The target is a 4Fe-4S Mo/W bis-MGD-type domain-containing protein from Bacillota, and the sequence used here may be just one domain of it. Its binding site combined a helical face with neighboring strands and a loop. The binder was a helical minibinder of 66 residues.

Target sequence: MTCIVCPNGCRLTVTGTGENIQVEGALCKKGIDFAVNELTRPMRSLTSTVRTVFPDMPRLPVKTRGEIPKGNMLDAMKIIRRALVTERLKTGDVVIKDVFGTDIVATATM

Starting binder: SFNGFYRELEELKKAIEEKGLEELMEMLESALEIAEIMEAQGYTEQEARNFLKDQMDFMRDVLANS

Predicted complex (target, then binder):
Amino acid sequence: MTCIVCPNGCRLTVTGTGENIQVEGALCKKGIDFAVNELTRPMRSLTSTVRTVFPDMPRLPVKTRGEIPKGNMLDAMKIIRRALVTERLKTGDVVIKDVFGTDIVATATM
Amino acid sequence: SFNGFYRELEELKKAIEEKGLEELMEMLESALEIAEIMEAQGYTEQEARNFLKDQMDFMRDVLANS
């Protein structure tokens, strides 16, 4: 993998699993931390749209307020794709509560 | 075809980048990661493409109206 924490772009070789991960090729501790974080608990923000009943804005842009585990992204997208907005909302309003530990919020006003 | 689909994806990515539409870039990145997860979980390539195409159609609509 390639480290992205600084302009050097170190080429990292990672071996081991779980708590016994070894990182080679890092010039600094930040490269080691980057590799460990990428392998152990990947969290993601999800940005998408929700269907609405409004002809002037048939899809409302939304995103996760926080982050969710990468392994839950597909299931989160299925929840988002099934939802329907029936009220006018503003940026920041909650569209779907508590999807894998975060709310889904509107990113535009309608 | 495979080549036609990937060319459409590349063209869309370039158009989003040229207009500096960060939210659309985030949507594209989310969609690509989800399609990768779909294939890892046993969805067919065609099913993952259909999902991606739906997401890309929305982004094209936004670009056409911007």

The binder's second helix lay along the target's Thr47 to Thr49 strand and the helical face around Met73 and Leu74, while its third helix reached toward Arg59 and Arg81. All structures and binding effects described here were computed, and none was measured. Each mutant was made from the current lead, initially the starting binder, and compared with it.

## Mutant 1: Y43V

Binder Tyr43, in the loop between the second and third helices, rested on target Leu74 and hydrogen-bonded to Lys78. Predicted binding by the Y43V mutant fell far behind that of the current lead. No reliable pose emerged. Valine is short and has no hydroxyl, so it probably could replace neither interaction.

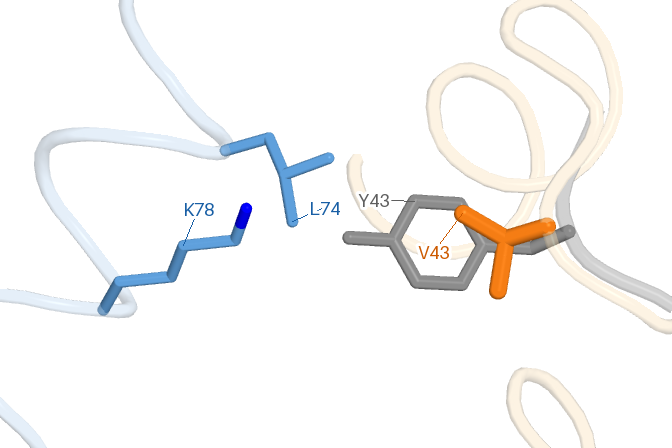
Y43V beside target Leu74 and Lys78, with the old side chain gray, the new one orange and target residues blue. Here and below, any dashes link polar atoms that lie close in one sampled model; some don't hold up in repeat predictions, and the text doesn't count them.

## Mutant 2: D54L

Asp54, on the binder's third helix, formed salt bridges with target Arg59 and Arg81. With D54L, the complex was expected to be much less stable, and the model could not place the binder confidently. Leucine resembles aspartate in shape but is uncharged, which likely left the arginines without a suitable partner.

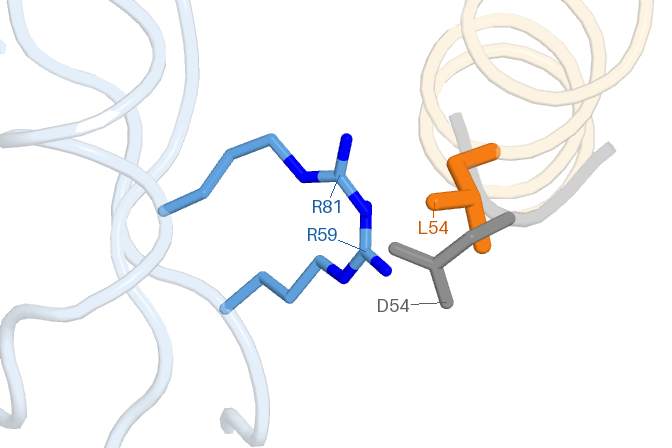
D54L with target Arg59 and Arg81.

## Mutant 3: F58I

One turn along, binder Phe58 lay against target Thr49 and Arg59. By the model's reckoning, F58I made a far weaker binder than the current lead. Its pose was uncertain. Isoleucine is also hydrophobic, so the loss suggested a need for the ring's reach and flat face.

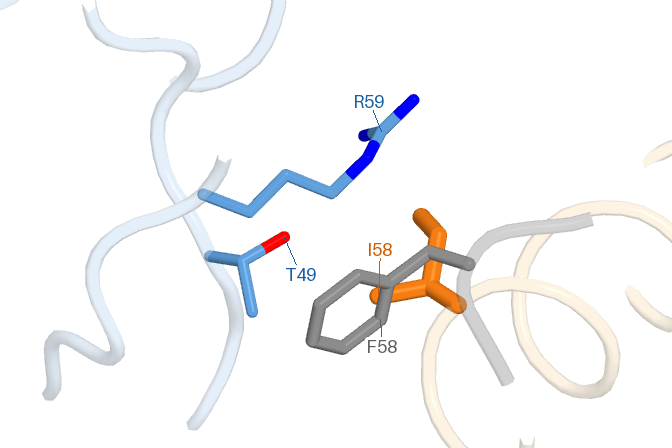
F58I with target Thr49 and Arg59.

## Mutant 4: N50D

Binder Asn50, on the third helix, had no lasting contact with the target. The binder bearing N50D was predicted to engage the target more tightly, and it became the current lead. Asp50 made no lasting contact either, so direct interactions did not explain the gain. Added negative charge may have suited a site rich in arginine and lysine.

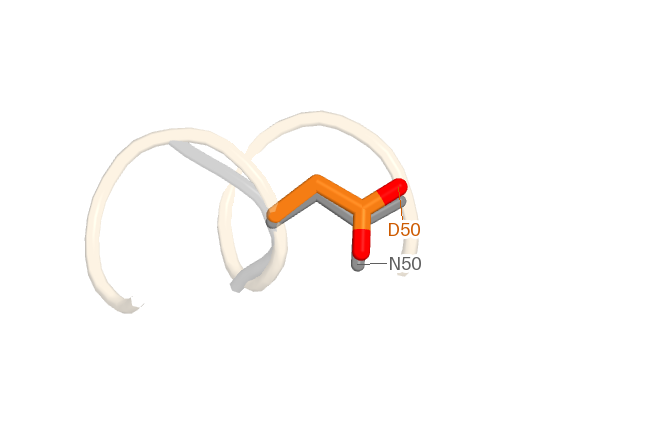
N50D, with no target residue near enough to draw.

## Mutant 5: Q41E

Gln41, at the end of the binder's second helix, only grazed target Leu74. Computed binding by the Q41E mutant resembled that of the current lead, which was retained. Glu41 grazed Leu74 too. A side chain of similar size apparently fitted this edge, but negative charge earned nothing here.

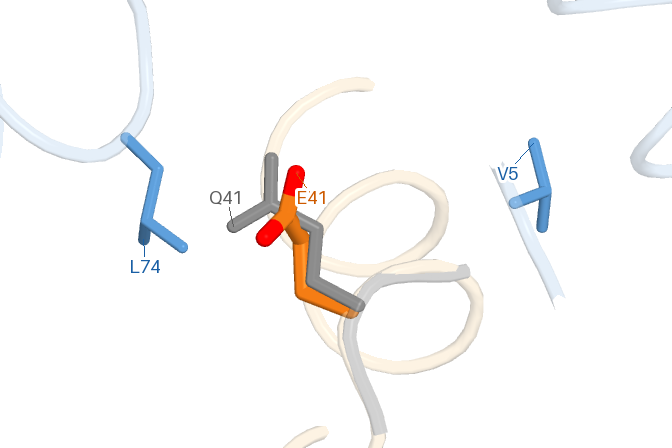
Q41E near target Val5 and Leu74.

## Mutant 6: S30A

Ser30, on the binder's second helix, hydrogen-bonded to the backbone of target Thr47. S30A was predicted to leave the complex far less stable. The mutant had no dependable pose. Alanine lacks only serine's hydroxyl, suggesting that this hydrogen bond helped fix the helix against the strand.

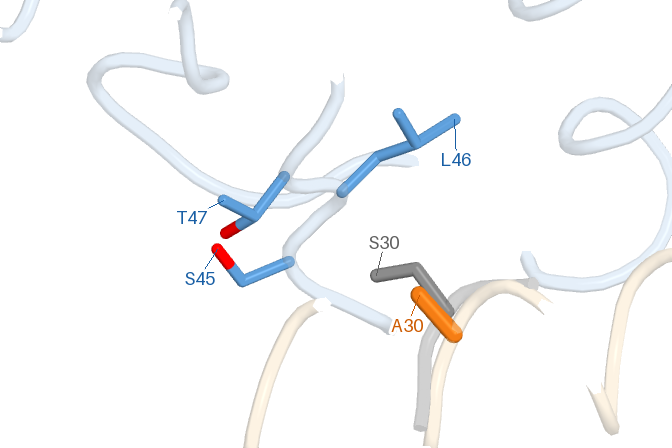
S30A beside target Ser45, Leu46 and Thr47.

## Mutant 7: A40F

Binder Ala40, late in the second helix, made no consistent target contact. The model judged A40F a much weaker binder than the current lead. Phe40 did pack against target Val5, but a new contact need not be a useful one. The bulky ring may have disturbed how the binder sat.

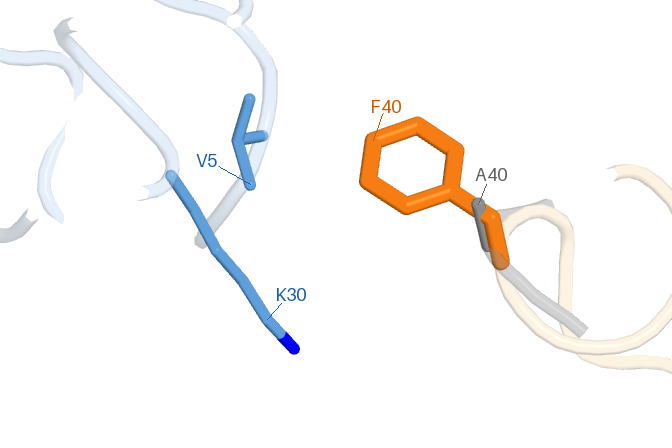
A40F near target Val5 and Lys30.

## Mutant 8: A40E

A40E replaced the same noncontacting alanine with glutamate. This binder was expected to hold the target about as tightly as the current lead, and the mutation was not kept. Glu40 found no regular partner. Unlike a rigid aromatic ring, a flexible, charged side chain could presumably turn toward water.

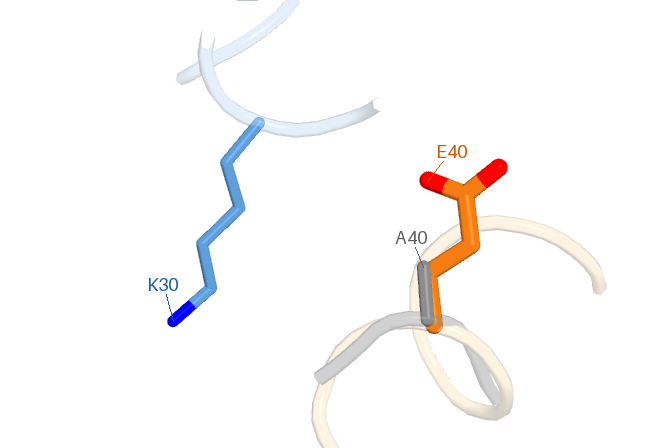
A40E near target Lys30.

## Mutant 9: M27H

Met27, on the binder's second helix, stretched across target Thr47, Ser48 and Thr49. Modelled binding by the M27H mutant trailed the current lead by a wide margin, and no convincing pose was found. Methionine can mold itself to a strand's surface, which the stiffer, more polar histidine probably could not do.

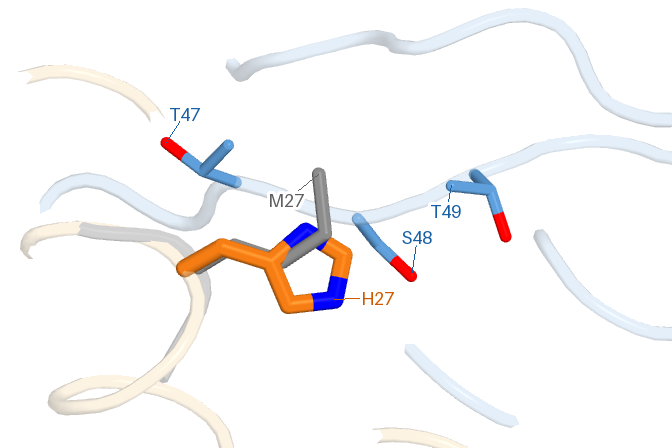
M27H with target Thr47, Ser48 and Thr49.

## Mutant 10: E39V

Binder Glu39, on the second helix, had no persistent target contact. With E39V, the complex was predicted to be about as stable as before, so the current lead stood. Val39 also stayed clear of the target, suggesting that the glutamate's charge mattered little here.

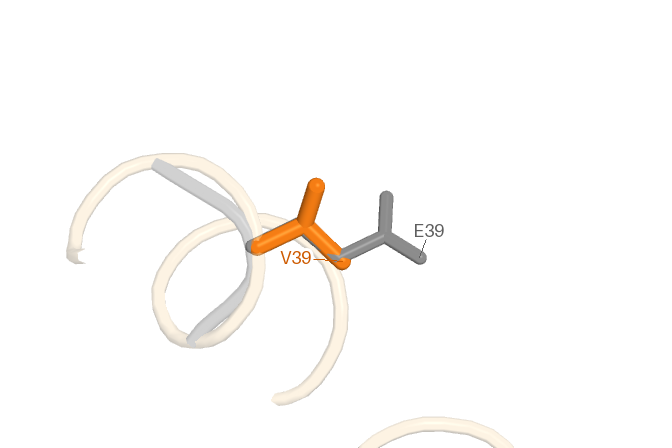
E39V, with no target residue within drawing distance.

## Mutant 11: I34S

Ile34, in the middle of the binder's second helix, nestled against target Met73 and Met77. In the model, I34S was a far weaker binder than the current lead and lacked a settled pose. Small, polar serine likely left a gap over the methionines, whose nonpolar side chains favor a hydrophobic partner.

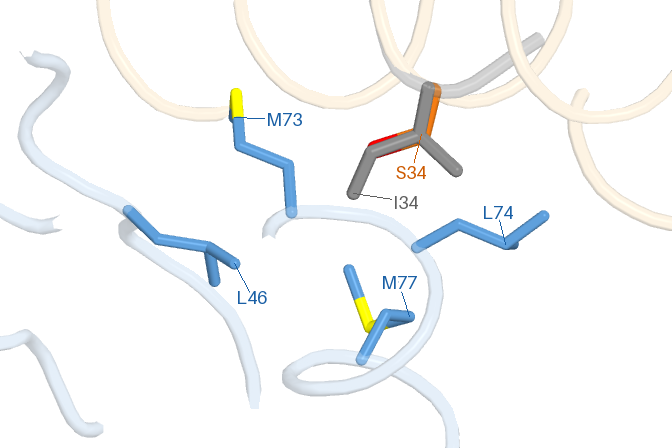
I34S among target Leu46, Met73, Leu74 and Met77.

## Mutant 12: E39P

E39P put proline in place of binder Glu39, which lay away from the target. The mutant was predicted to engage the target much less tightly than the current lead, and could not be positioned with confidence. Since valine was tolerated, the likely cause was the backbone: proline lacks the amide hydrogen that a helix needs.

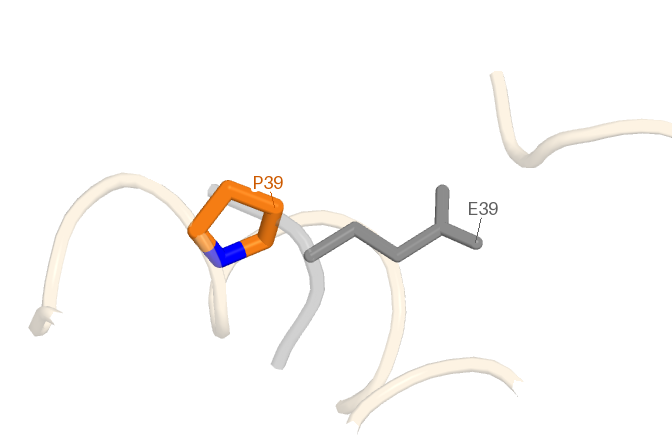
E39P, shown without target residues because none lies close by.

## Mutant 13: Q41Y

Q41Y placed tyrosine where binder Gln41 brushed target Leu74. Predicted binding dropped far below that of the current lead, with no trustworthy pose. Given that glutamate was accepted, this edge may have had room for a slim side chain but not a large ring.

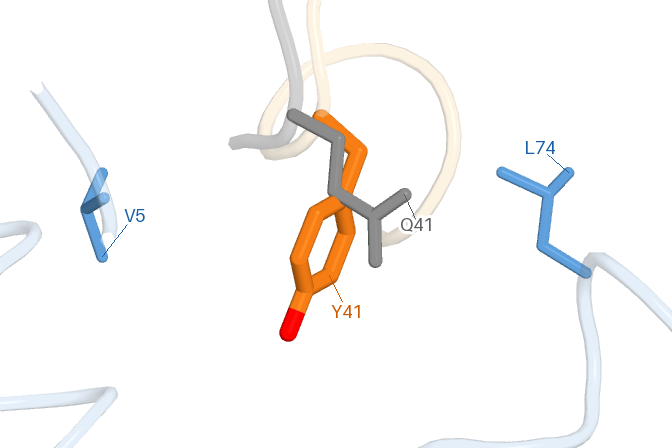
Q41Y near target Val5 and Leu74.

## Mutant 14: Y43E

Y43E exchanged binder Tyr43, the partner of target Leu74 and Lys78, for glutamate. The resulting complex was computed to be much less stable than the current lead's. Glu43 kept no regular target contact. Although glutamate can pair with lysine, it did not do so steadily here, and it was probably a poor cover for leucine.

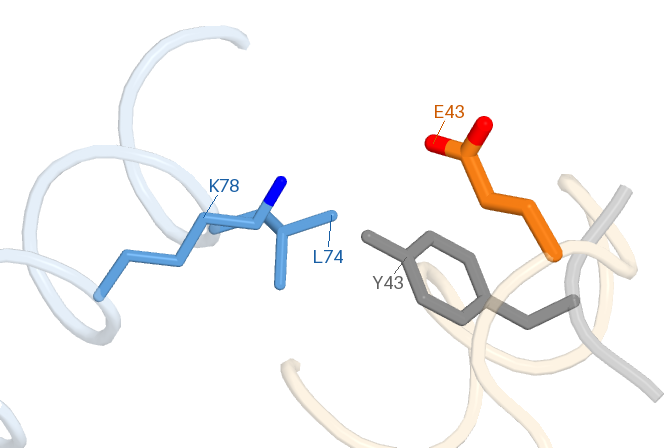
Y43E with target Leu74 and Lys78.

## Mutant 15: Y43F

Y43F kept the ring of binder Tyr43, which lay on target Leu74, and removed the hydroxyl that bonded to Lys78. The model rated it a far weaker binder than the current lead. Phe43 still packed on Leu74, but the hydrogen bond was gone. Together with the valine and glutamate results, this suggested that a ring alone was insufficient and that the hydroxyl mattered in this lead.

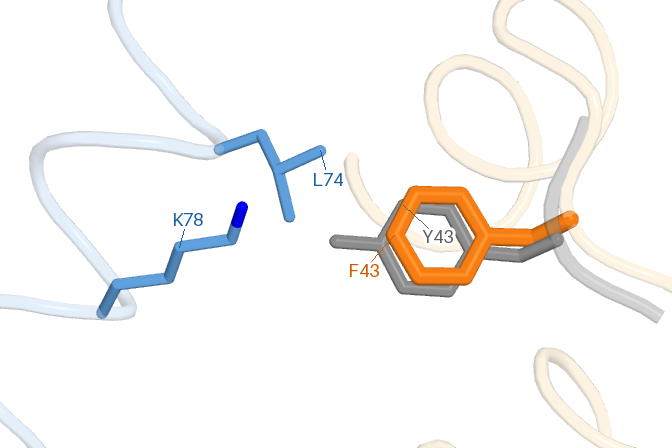
Y43F with target Leu74 and Lys78.

## Mutant 16: E23N

Glu23, early in the binder's second helix, leaned on target Thr107 and hydrogen-bonded to it. The binder bearing E23N was predicted to grip about as tightly as the current lead, which stayed in place. Asn23 only skimmed target Thr47 and Thr107. The lost bond was probably worth little because, at the rim of an interface, water can readily substitute.

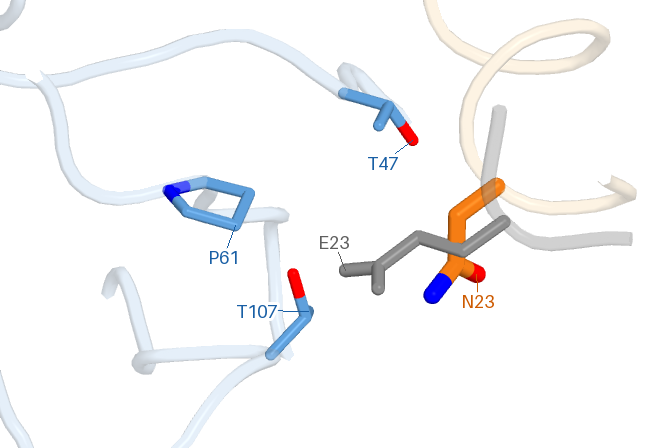
E23N near target Thr47, Pro61 and Thr107.

## Mutant 17: I34T

I34T put threonine where binder Ile34 met target Met73 and Met77. Its computed binding lagged far behind that of the current lead, and its placement was unreliable. Threonine shares isoleucine's branching but is smaller and polar. As with serine, the likely shortfall was hydrophobic bulk.

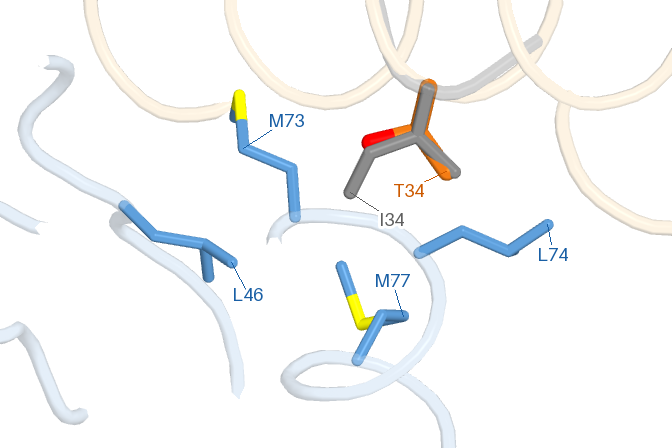
I34T among target Leu46, Met73, Leu74 and Met77.

## Mutant 18: D54E

D54E lengthened binder Asp54, the salt-bridge partner of target Arg59 and Arg81, by one carbon. The complex was expected to be far less stable than the current lead's. Glu54 bridged only to Arg81, and binder Gln55 lost a hydrogen bond to target Ser48. Both leucine and glutamate had now fared poorly, so the position seemed to need negative charge at aspartate's reach, perhaps to meet Arg59.

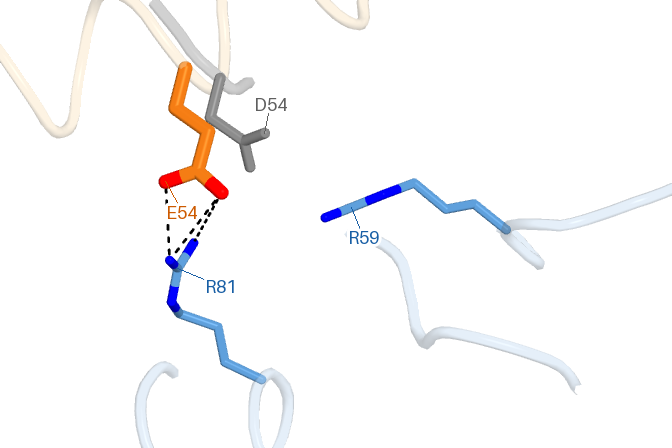
D54E with target Arg59 and Arg81.

## Mutant 19: Q46E

Gln46, near the start of the binder's third helix, had no stable target contact. By the model's estimate, Q46E made a much stronger binder, and it became the current lead.

Glu46 itself stayed off the target, but contacts shifted elsewhere. Binder Ile34 and Phe51 gained packing on target Leu74, and Ser30 on Thr47. Binder Glu23 and Tyr43 lost their hydrogen bonds to target Thr107 and Lys78, and Asp54 lost its salt bridge to Arg81. The Tyr43 bond was therefore not indispensable in every setting. Glutamate may have steadied the start of the helix or complemented the positive site, though the contacts did not establish why the binder resettled.

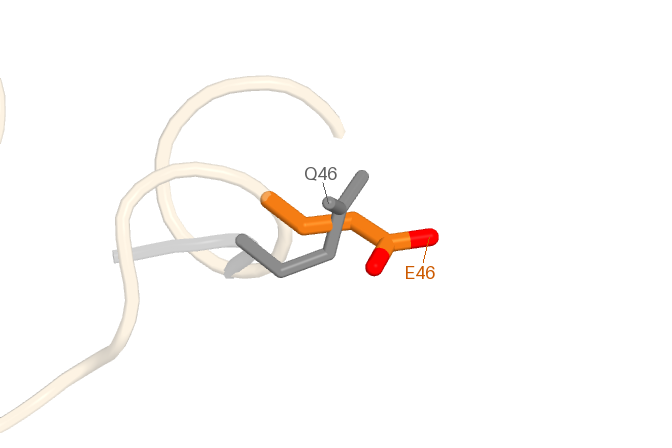
Q46E, with no target residue close enough to show.

## The final design

The best design overall carried N50D+Q46E and was predicted to bind far better than the starting binder, with a confidently modelled interface.

Final binder: SFNGFYRELEELKKAIEEKGLEELMEMLESALEIAEIMEAQGYTEEEARDFLKDQMDFMRDVLANS

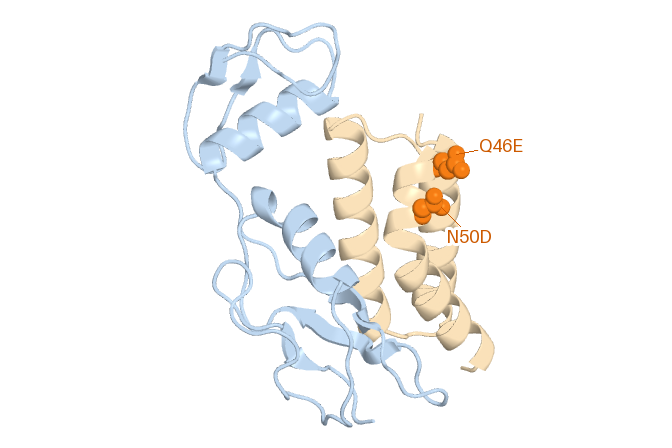
The whole final complex, with the target pale blue, the binder pale orange and the mutated side chains as orange spheres.

## What this target wants from a binder

The predictions favored hydrophobic cover for the target's Met73, Leu74 and Met77. Binder position 34 needed a substantial nonpolar side chain such as isoleucine, and position 43 did best with tyrosine. Binder Ile37, Met38 and Phe51 also covered this face, but were never mutated.

Along the target's Thr47 to Thr49 strand, the model preferred flexible methionine at binder position 27, serine's hydroxyl at 30 and an aromatic ring at 58. Position 54 called for short, acidic aspartate facing target Arg59. In the final design, binder Glu33 also paired with target Arg44 and Lys70, and Gln55 hydrogen-bonded to Ser48 and Thr49, though neither position was tested.

The predicted gains came from acidic residues at binder positions 46 and 50, outside direct contact, while glutamate at 40 or 41 made little difference. Positions 23 and 39 tolerated asparagine and valine, respectively. The predictions argued against large rings at 40 and 41, proline within the second helix, and even conservative substitutions at 30, 43, 54 and 58.